The target was the co-chaperone DjlA N-terminal domain-containing protein from Planctomycetota.

Target sequence: MNITCQSLAARLQAIEPEADVREVARTCLLLCNTLEDLHALENDAALAKAYREMSLKLQVSTDQHAAMTEELEELARSNPEQFSKDQVWVLVRAIKVQSQVLQLYLGGQALDV

Starting binder sequence: MEMIKRMLRRQIRLMIRLKREIRRMAARNGAGSEVNIIAVQAFSEQINRGKRAAKRMLRALNGEPPLSEAEEDADDAAEDAAN

This is the structural model for those sequences.
Amino acid sequence: MNITCQSLAARLQAIEPEADVREVARTCLLLCNTLEDLHALENDAALAKAYREMSLKLQVSTDQHAAMTEELEELARSNPEQFSKDQVWVLVRAIKVQSQVLQLYLGGQALDV
Amino acid sequence: MEMIKRMLRRQIRLMIRLKREIRRMAARNGAGSEVNIIAVQAFSEQINRGKRAAKRMLRALNGEPPLSEAEEDADDAAEDAAN
Repeated sequence: MNITCQSLAARLQAIEPEADVREVARTCLLLCNTLEDLHALENDAALAKAYREMSLKLQVSTDQHAAMTEELEELARSNPEQFSKDQVWVLVRAIKVQSQVLQLYLGGQALDV
Repeated sequence: MEMIKRMLRRQIRLMIRLKREIRRMAARNGAGSEVNIIAVQAFSEQINRGKRAAKRMLRALNGEPPLSEAEEDADDAAEDAAN
């Protein structure tokens, strides 16, 4: 079987027709790029399980990134000359950790800047 | 405060590179595929939210006025074309 992101997405939409197309697309791209052997996904039950597990990890990472992003935006709207550098350091480190987690899902080495 | 600005600039560069890596990953799995185009868009929107937050903080630390959303859209588009 020739397994591509497009074929996985089509199968998942048939199995879970209420799933959001954008979330199916993101999750399938990660599955294609992180798994060494896509033949494990030939079974529909295995595909549904892998999708749910990856989708949950992606949802957690997305929520954490969004929460830290909002905290950084709130600080930027305040008077930056008055807030502590510890507050900024905590937020910058949290964003860096989340970016590294997302990068690991992409199958690359951590981007070190 | 200069150290914090350096950290923000590094995070901005990381997010730019991450968007490029996602585009490369999609190209490896089928350039031009509709599902891969959708995935790249969805990831890029998520990353752009964090990148804009870091840029807004950097502008605030530099005493600069905030950009409009349209100006940020234009910056993101020019950045993507260059990377």

All structures and effects described here were computed predictions, and none was confirmed by experiment.

## Variant 1: M7→Q and A39→K

In the starting binder, M7→Q in helix 1 and A39→K in helix 2 together greatly reduced predicted binding. M7 had only grazed the target's V92, whereas A39 had rested against its A25 and L29. The variant could not be placed reliably on the target. A long, charged lysine probably suited that nonpolar spot poorly, although the two changes were not separated. The starting binder remained the parent.

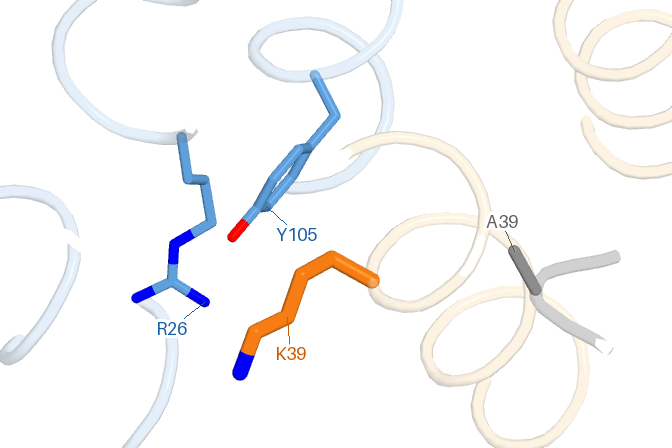
A39→K near target R26 and Y105, with the old binder overlaid on the new pose, the old side chain in gray, the new in orange and target residues in blue. These views use one predicted model apiece and draw its polar contacts as dashes; the discussion ignores those that don't recur across predictions.

## Variant 2: L18→S

The binder was altered by L18→S in helix 1, and its predicted grip on the target tightened. Leucine had lain against target L102 and L106; serine met Y105 instead. Binder I22 and I47 also reached Y105, and binder N29 gained a hydrogen bond to target N33. The smaller side chain may have let both helices settle around the tyrosine. This variant became the parent.

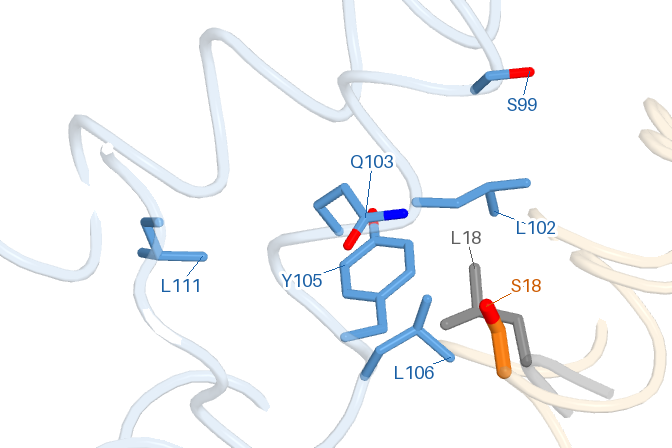
L18→S beside target L102, Y105 and L106.

## Variant 3: A39→W

As a result of A39→W in helix 2, predicted affinity fell sharply. Alanine had fitted against target A25 and L29, but with tryptophan no dependable arrangement of the complex emerged. Since tryptophan is largely nonpolar, its bulk was the likely problem, as may also have been true of lysine. The parent was kept.

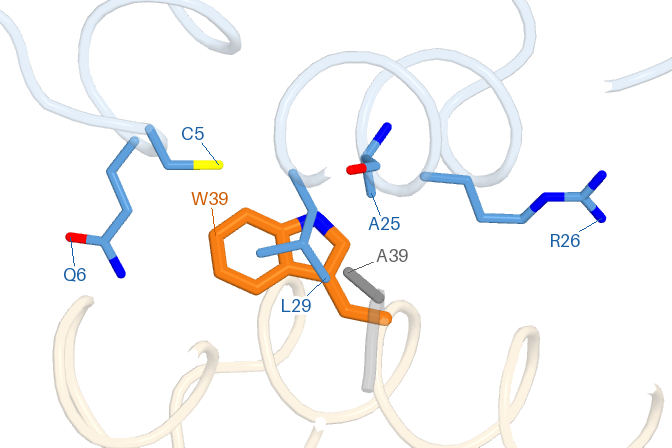
A39→W among target C5, A25, R26 and L29.

## Variant 4: L14→Q and A54→T

Combining L14→Q in helix 1 with A54→T in helix 2 left the modelled complex about as stable as before. Residue 14 brushed target S99 and L102 as either leucine or glutamine, and residue 54 stayed in marginal contact with target L72. Such loosely engaged positions apparently had room for these polar side chains. Neither change was carried forward.

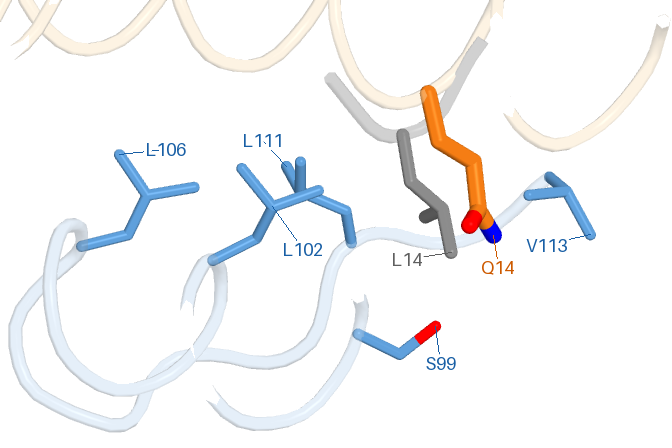
L14→Q near target S99, L102, L111 and V113.

## Variant 5: F43→V and G50→K

When F43→V and G50→K were made in helix 2, the binder was predicted to bind far worse. F43 had nestled among target R26, L29, L30, L58 and Y105, while G50 had skimmed target H65, T69 and Q98. No trustworthy binding position remained. Valine may have left a hollow where the ring had been, lysine may have crowded the target, or both. The pair was discarded.

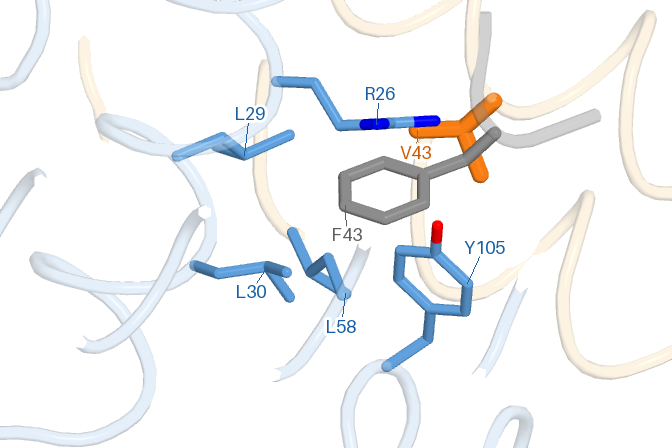
F43→V surrounded by target R26, L29, L30, L58 and Y105.

## Variant 6: S18→T

Compared with the parent, S18→T in helix 1 produced roughly equivalent predicted binding. Threonine, larger by a methyl group, kept the contact with target Y105 and added L102 and L106. Other contacts disappeared, including that of binder M15 with L102, so gains and losses may have balanced. The parent kept serine.

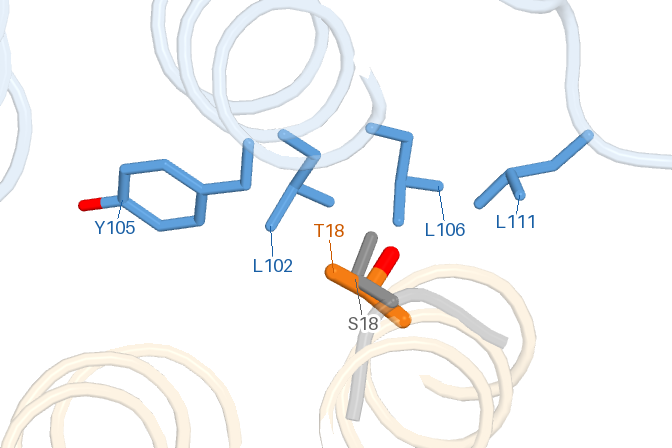
S18→T facing target L102, Y105 and L106.

## Variant 7: Q46→E

In this binder, Q46→E in helix 2 did not appreciably alter predicted binding. Glutamate, similar in shape to glutamine, preserved the packing against target T62 and H65 and the hydrogen bond to Y105. It also formed a salt bridge with target R26, whose benefit was perhaps offset by the cost of partly burying a charge. Glutamine was retained.

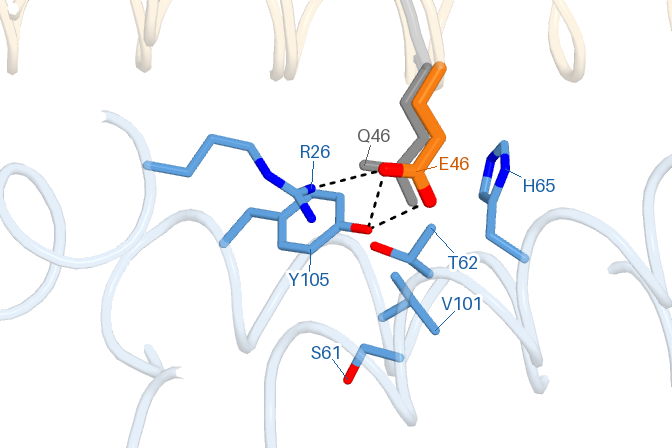
Q46→E with target R26, T62, H65 and Y105.

## Variant 8: R10→H

Helix 1 was altered by R10→H, and the binder's predicted grip stayed much as it was. Arginine had made glancing contact with target S99, and histidine did no more with target D112. Neither side chain seemed to contribute much, and the parent stood.

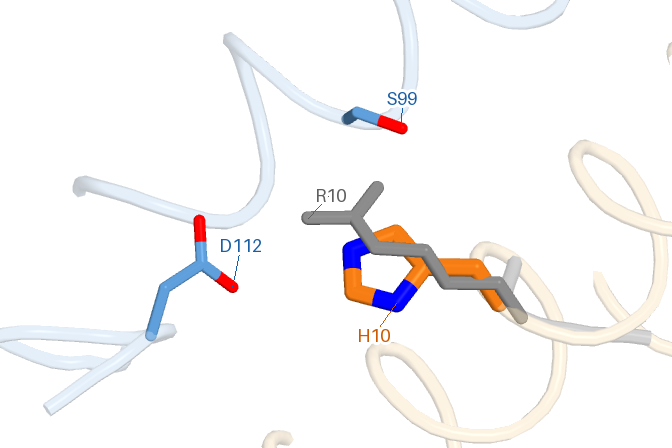
R10→H near target S99 and D112.

## Variant 9: Q11→L

As a result of Q11→L in helix 1, predicted affinity increased. Glutamine had touched target I95 and formed a hydrogen bond to Q98. Leucine gave up that bond but lay against I95, Q98 and S99, while binder I4 gained contact with target V92. A polar group must shed water to form an interface hydrogen bond, so covering this patch with a nonpolar side chain was plausibly worth more. This variant became the parent.

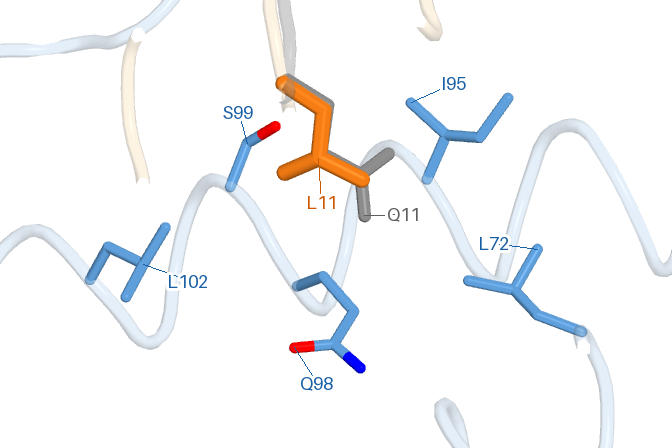
Q11→L against target I95, Q98 and S99.

## Variant 10: S33→L and E45→D

Together, S33→L in the connecting loop and E45→D in helix 2 left the predicted stability of the complex essentially unchanged. Leucine exchanged serine's hydrogen bond to target Q6 for simple packing. Aspartate, one carbon shorter than glutamate, lost the salt bridge to target R22. Either those polar links mattered little, or new contacts from binder V35 and N36 to target C5 compensated. Neither change was kept.

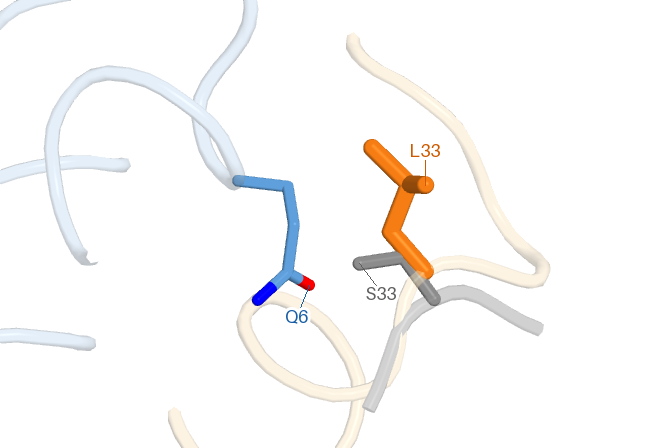
S33→L next to target Q6.

## Variant 11: M1→L

With M1→L at its amino terminus, the binder was expected to bind the target worse. Methionine had leaned on target F83, whereas leucine found no lasting partner. The longer, more flexible methionine was probably better able to reach the aromatic ring. It stayed in the parent.

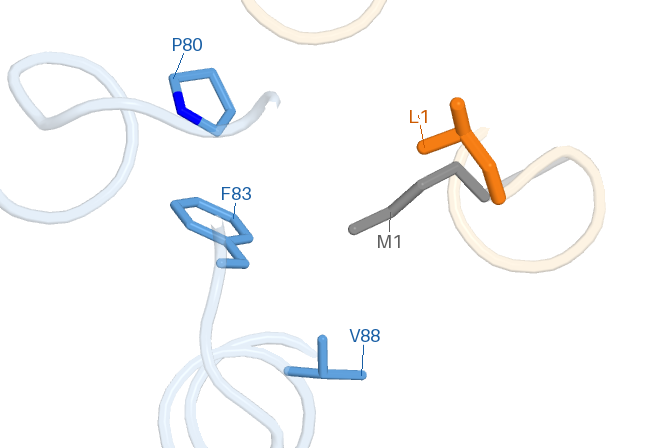
M1→L near target P80, F83 and V88.

## Variant 12: L61→I

Relative to the parent, L61→I near the end of helix 2 gave comparable predicted binding. Isoleucine sat more firmly on target P80 than leucine had, and binder A60 joined it there. Extra packing at this edge of the interface seemed to add little, and the change was not adopted.

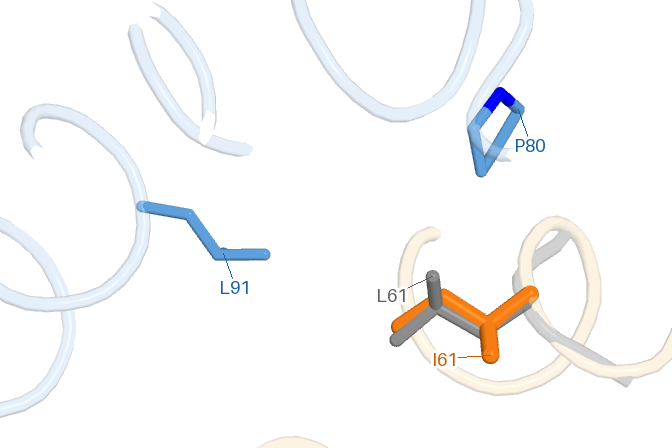
L61→I with target P80 and L91.

## Variant 13: A53→Y

In helix 2 of the binder, A53→Y greatly reduced predicted binding. Alanine had been tucked against target T69, L72 and E73. Tyrosine kept T69 and E73, even forming a hydrogen bond to the latter, but lost L72. Farther away, binder I4 parted from target V92 and binder S18 from target Y105, suggesting that the large ring had displaced the binder. The parent kept alanine.

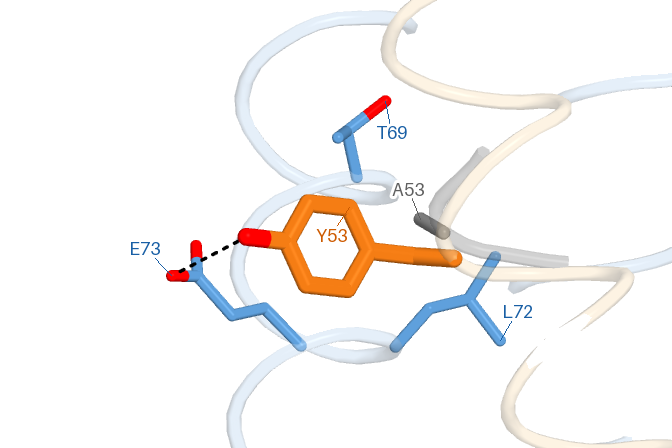
A53→Y against target T69, L72 and E73.

## Variant 14: E45→N and A54→L

Helix 2 was altered by E45→N and A54→L, and the predicted grip loosened markedly. Asparagine lost the salt bridge to target R22, and leucine pressed on target L72, which alanine had scarcely reached. Binder I4 and M7 also lost contacts. Because variant 10 had tolerated loss of the same bridge, crowding by leucine was a reasonable suspect, with the smaller threonine of variant 4 still fitting. Neither change was tested alone, however, and both were dropped.

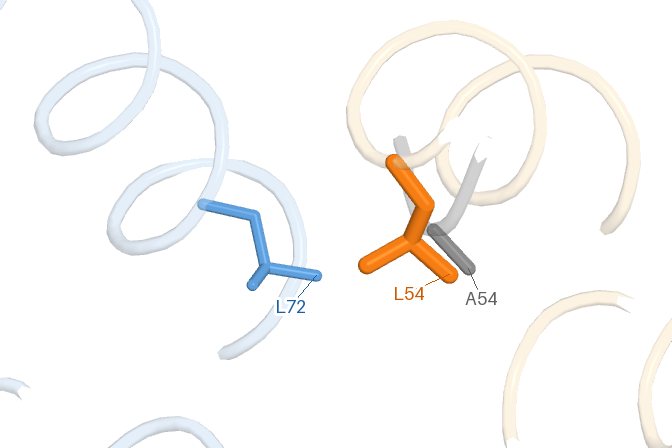
A54→L beside target L72.

## Variant 15: S33→E

After S33→E in the loop, predicted affinity held about level. Serine's hydrogen bond to target Q6 gave way to a faint contact with the same residue. As in variant 10, the bond appeared dispensable, and the parent was unchanged.

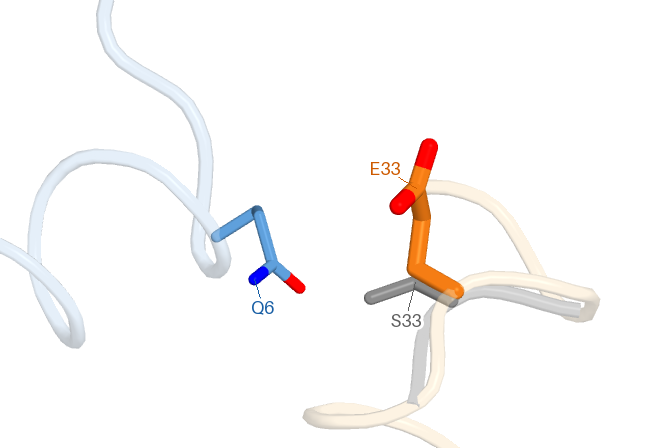
S33→E near target Q6.

## Variant 16: G50→N

The change G50→N in helix 2 destabilized the modelled complex. Glycine had only lightly touched target H65, T69 and Q98. Asparagine formed hydrogen bonds to H65 and T69, but binder Q46 lost both its packing and its backbone hydrogen bond to H65. A side chain here seemed to obstruct the close approach of the helix, costing more than its new bonds repaid. Glycine was retained.

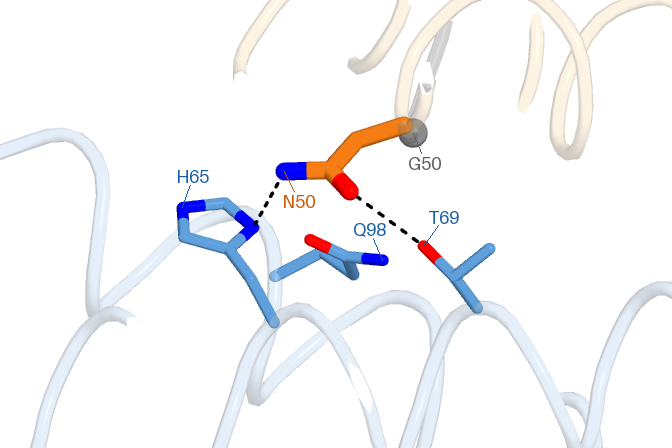
G50→N among target H65, T69 and Q98.

## Variant 17: I47→V

When I47→V was made in helix 2, the binder was predicted to bind about equally well. Both branched side chains rested on target Y105, so the extra carbon of isoleucine appeared unnecessary. The parent remained as it was.

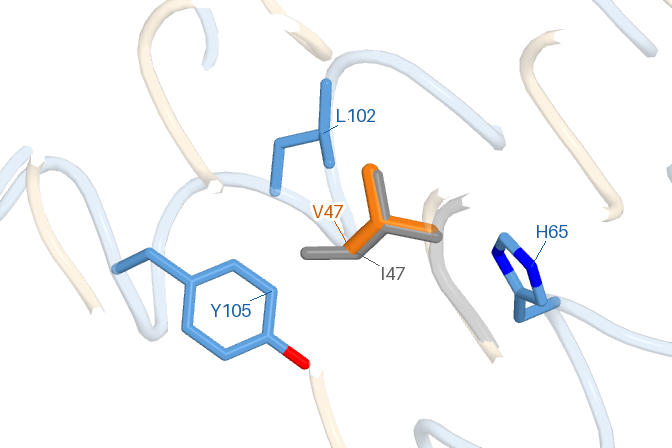
I47→V with target H65, L102 and Y105.

## Variant 18: M15→H and S18→T

Compared with the parent, M15→H and S18→T in helix 1 produced tighter predicted binding. Histidine preserved methionine's contacts with target Q98 and L102 and added a hydrogen bond to target H65. Threonine again spanned target L102, Y105 and L106, while binder Q46 gained hydrogen bonds to H65 and Y105. Since S18→T alone had been neutral, histidine was the likelier source of the gain, its ring offering both packing and a polar partner. That test had used an earlier parent, though, so a joint effect remained possible. Both changes were kept.

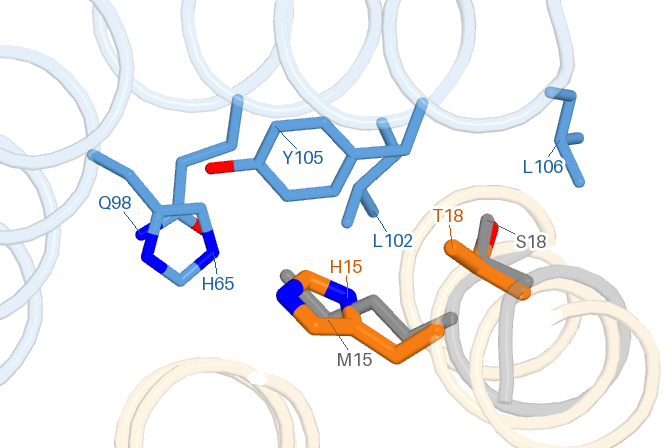
M15→H and S18→T facing target H65, Q98, L102, Y105 and L106.

## The final design and what the predictions favored

Variant 18 was the best overall. It differed from the starting binder by Q11→L, M15→H and L18→T, and was predicted to bind far better.

Final sequence: MEMIKRMLRRLIRLHIRTKREIRRMAARNGAGSEVNIIAVQAFSEQINRGKRAAKRMLRALNGEPPLSEAEEDADDAAEDAAN

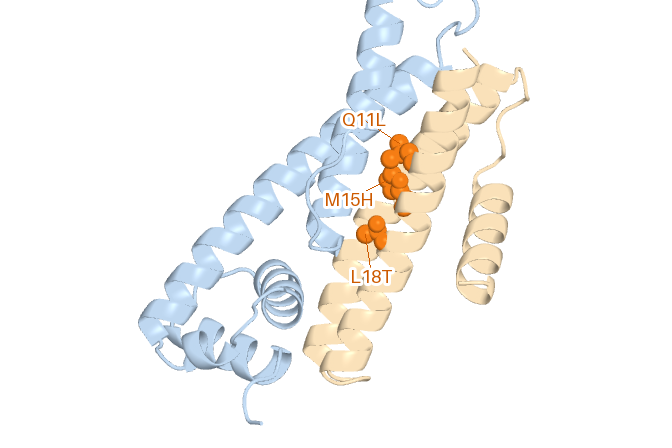
The final complex, with the target in pale blue, the binder in pale orange and the side chains that differ from the start as orange spheres.

Along binder helix 1, the predictions favored nonpolar leucine at position 11 against target I95, and a small serine or threonine at 18 beside target Y105. In company with that threonine, they favored histidine at 15, within hydrogen-bonding reach of target H65. At the binder's amino terminus, methionine was preferred to leucine.

Along binder helix 2, they favored very small residues where the target came close: alanine at 39 against target A25 and L29, glycine at 50 near target H65, and alanine at 53 against target T69, L72 and E73. The binder's aromatic F43 filled a largely nonpolar patch and seemed worth keeping, although it was never changed alone. Position 46 accepted glutamine or glutamate, and 47 isoleucine or valine. Elsewhere in the binder, positions 10, 14, 33 and 61 tolerated the changes tried.

The predictions argued against bulky side chains at binder positions 39, 50 and 53, and less certainly at 54. At 50 and 53, even new hydrogen bonds did not make a larger residue worthwhile, suggesting that a close fit to this target mattered more than added polar contacts.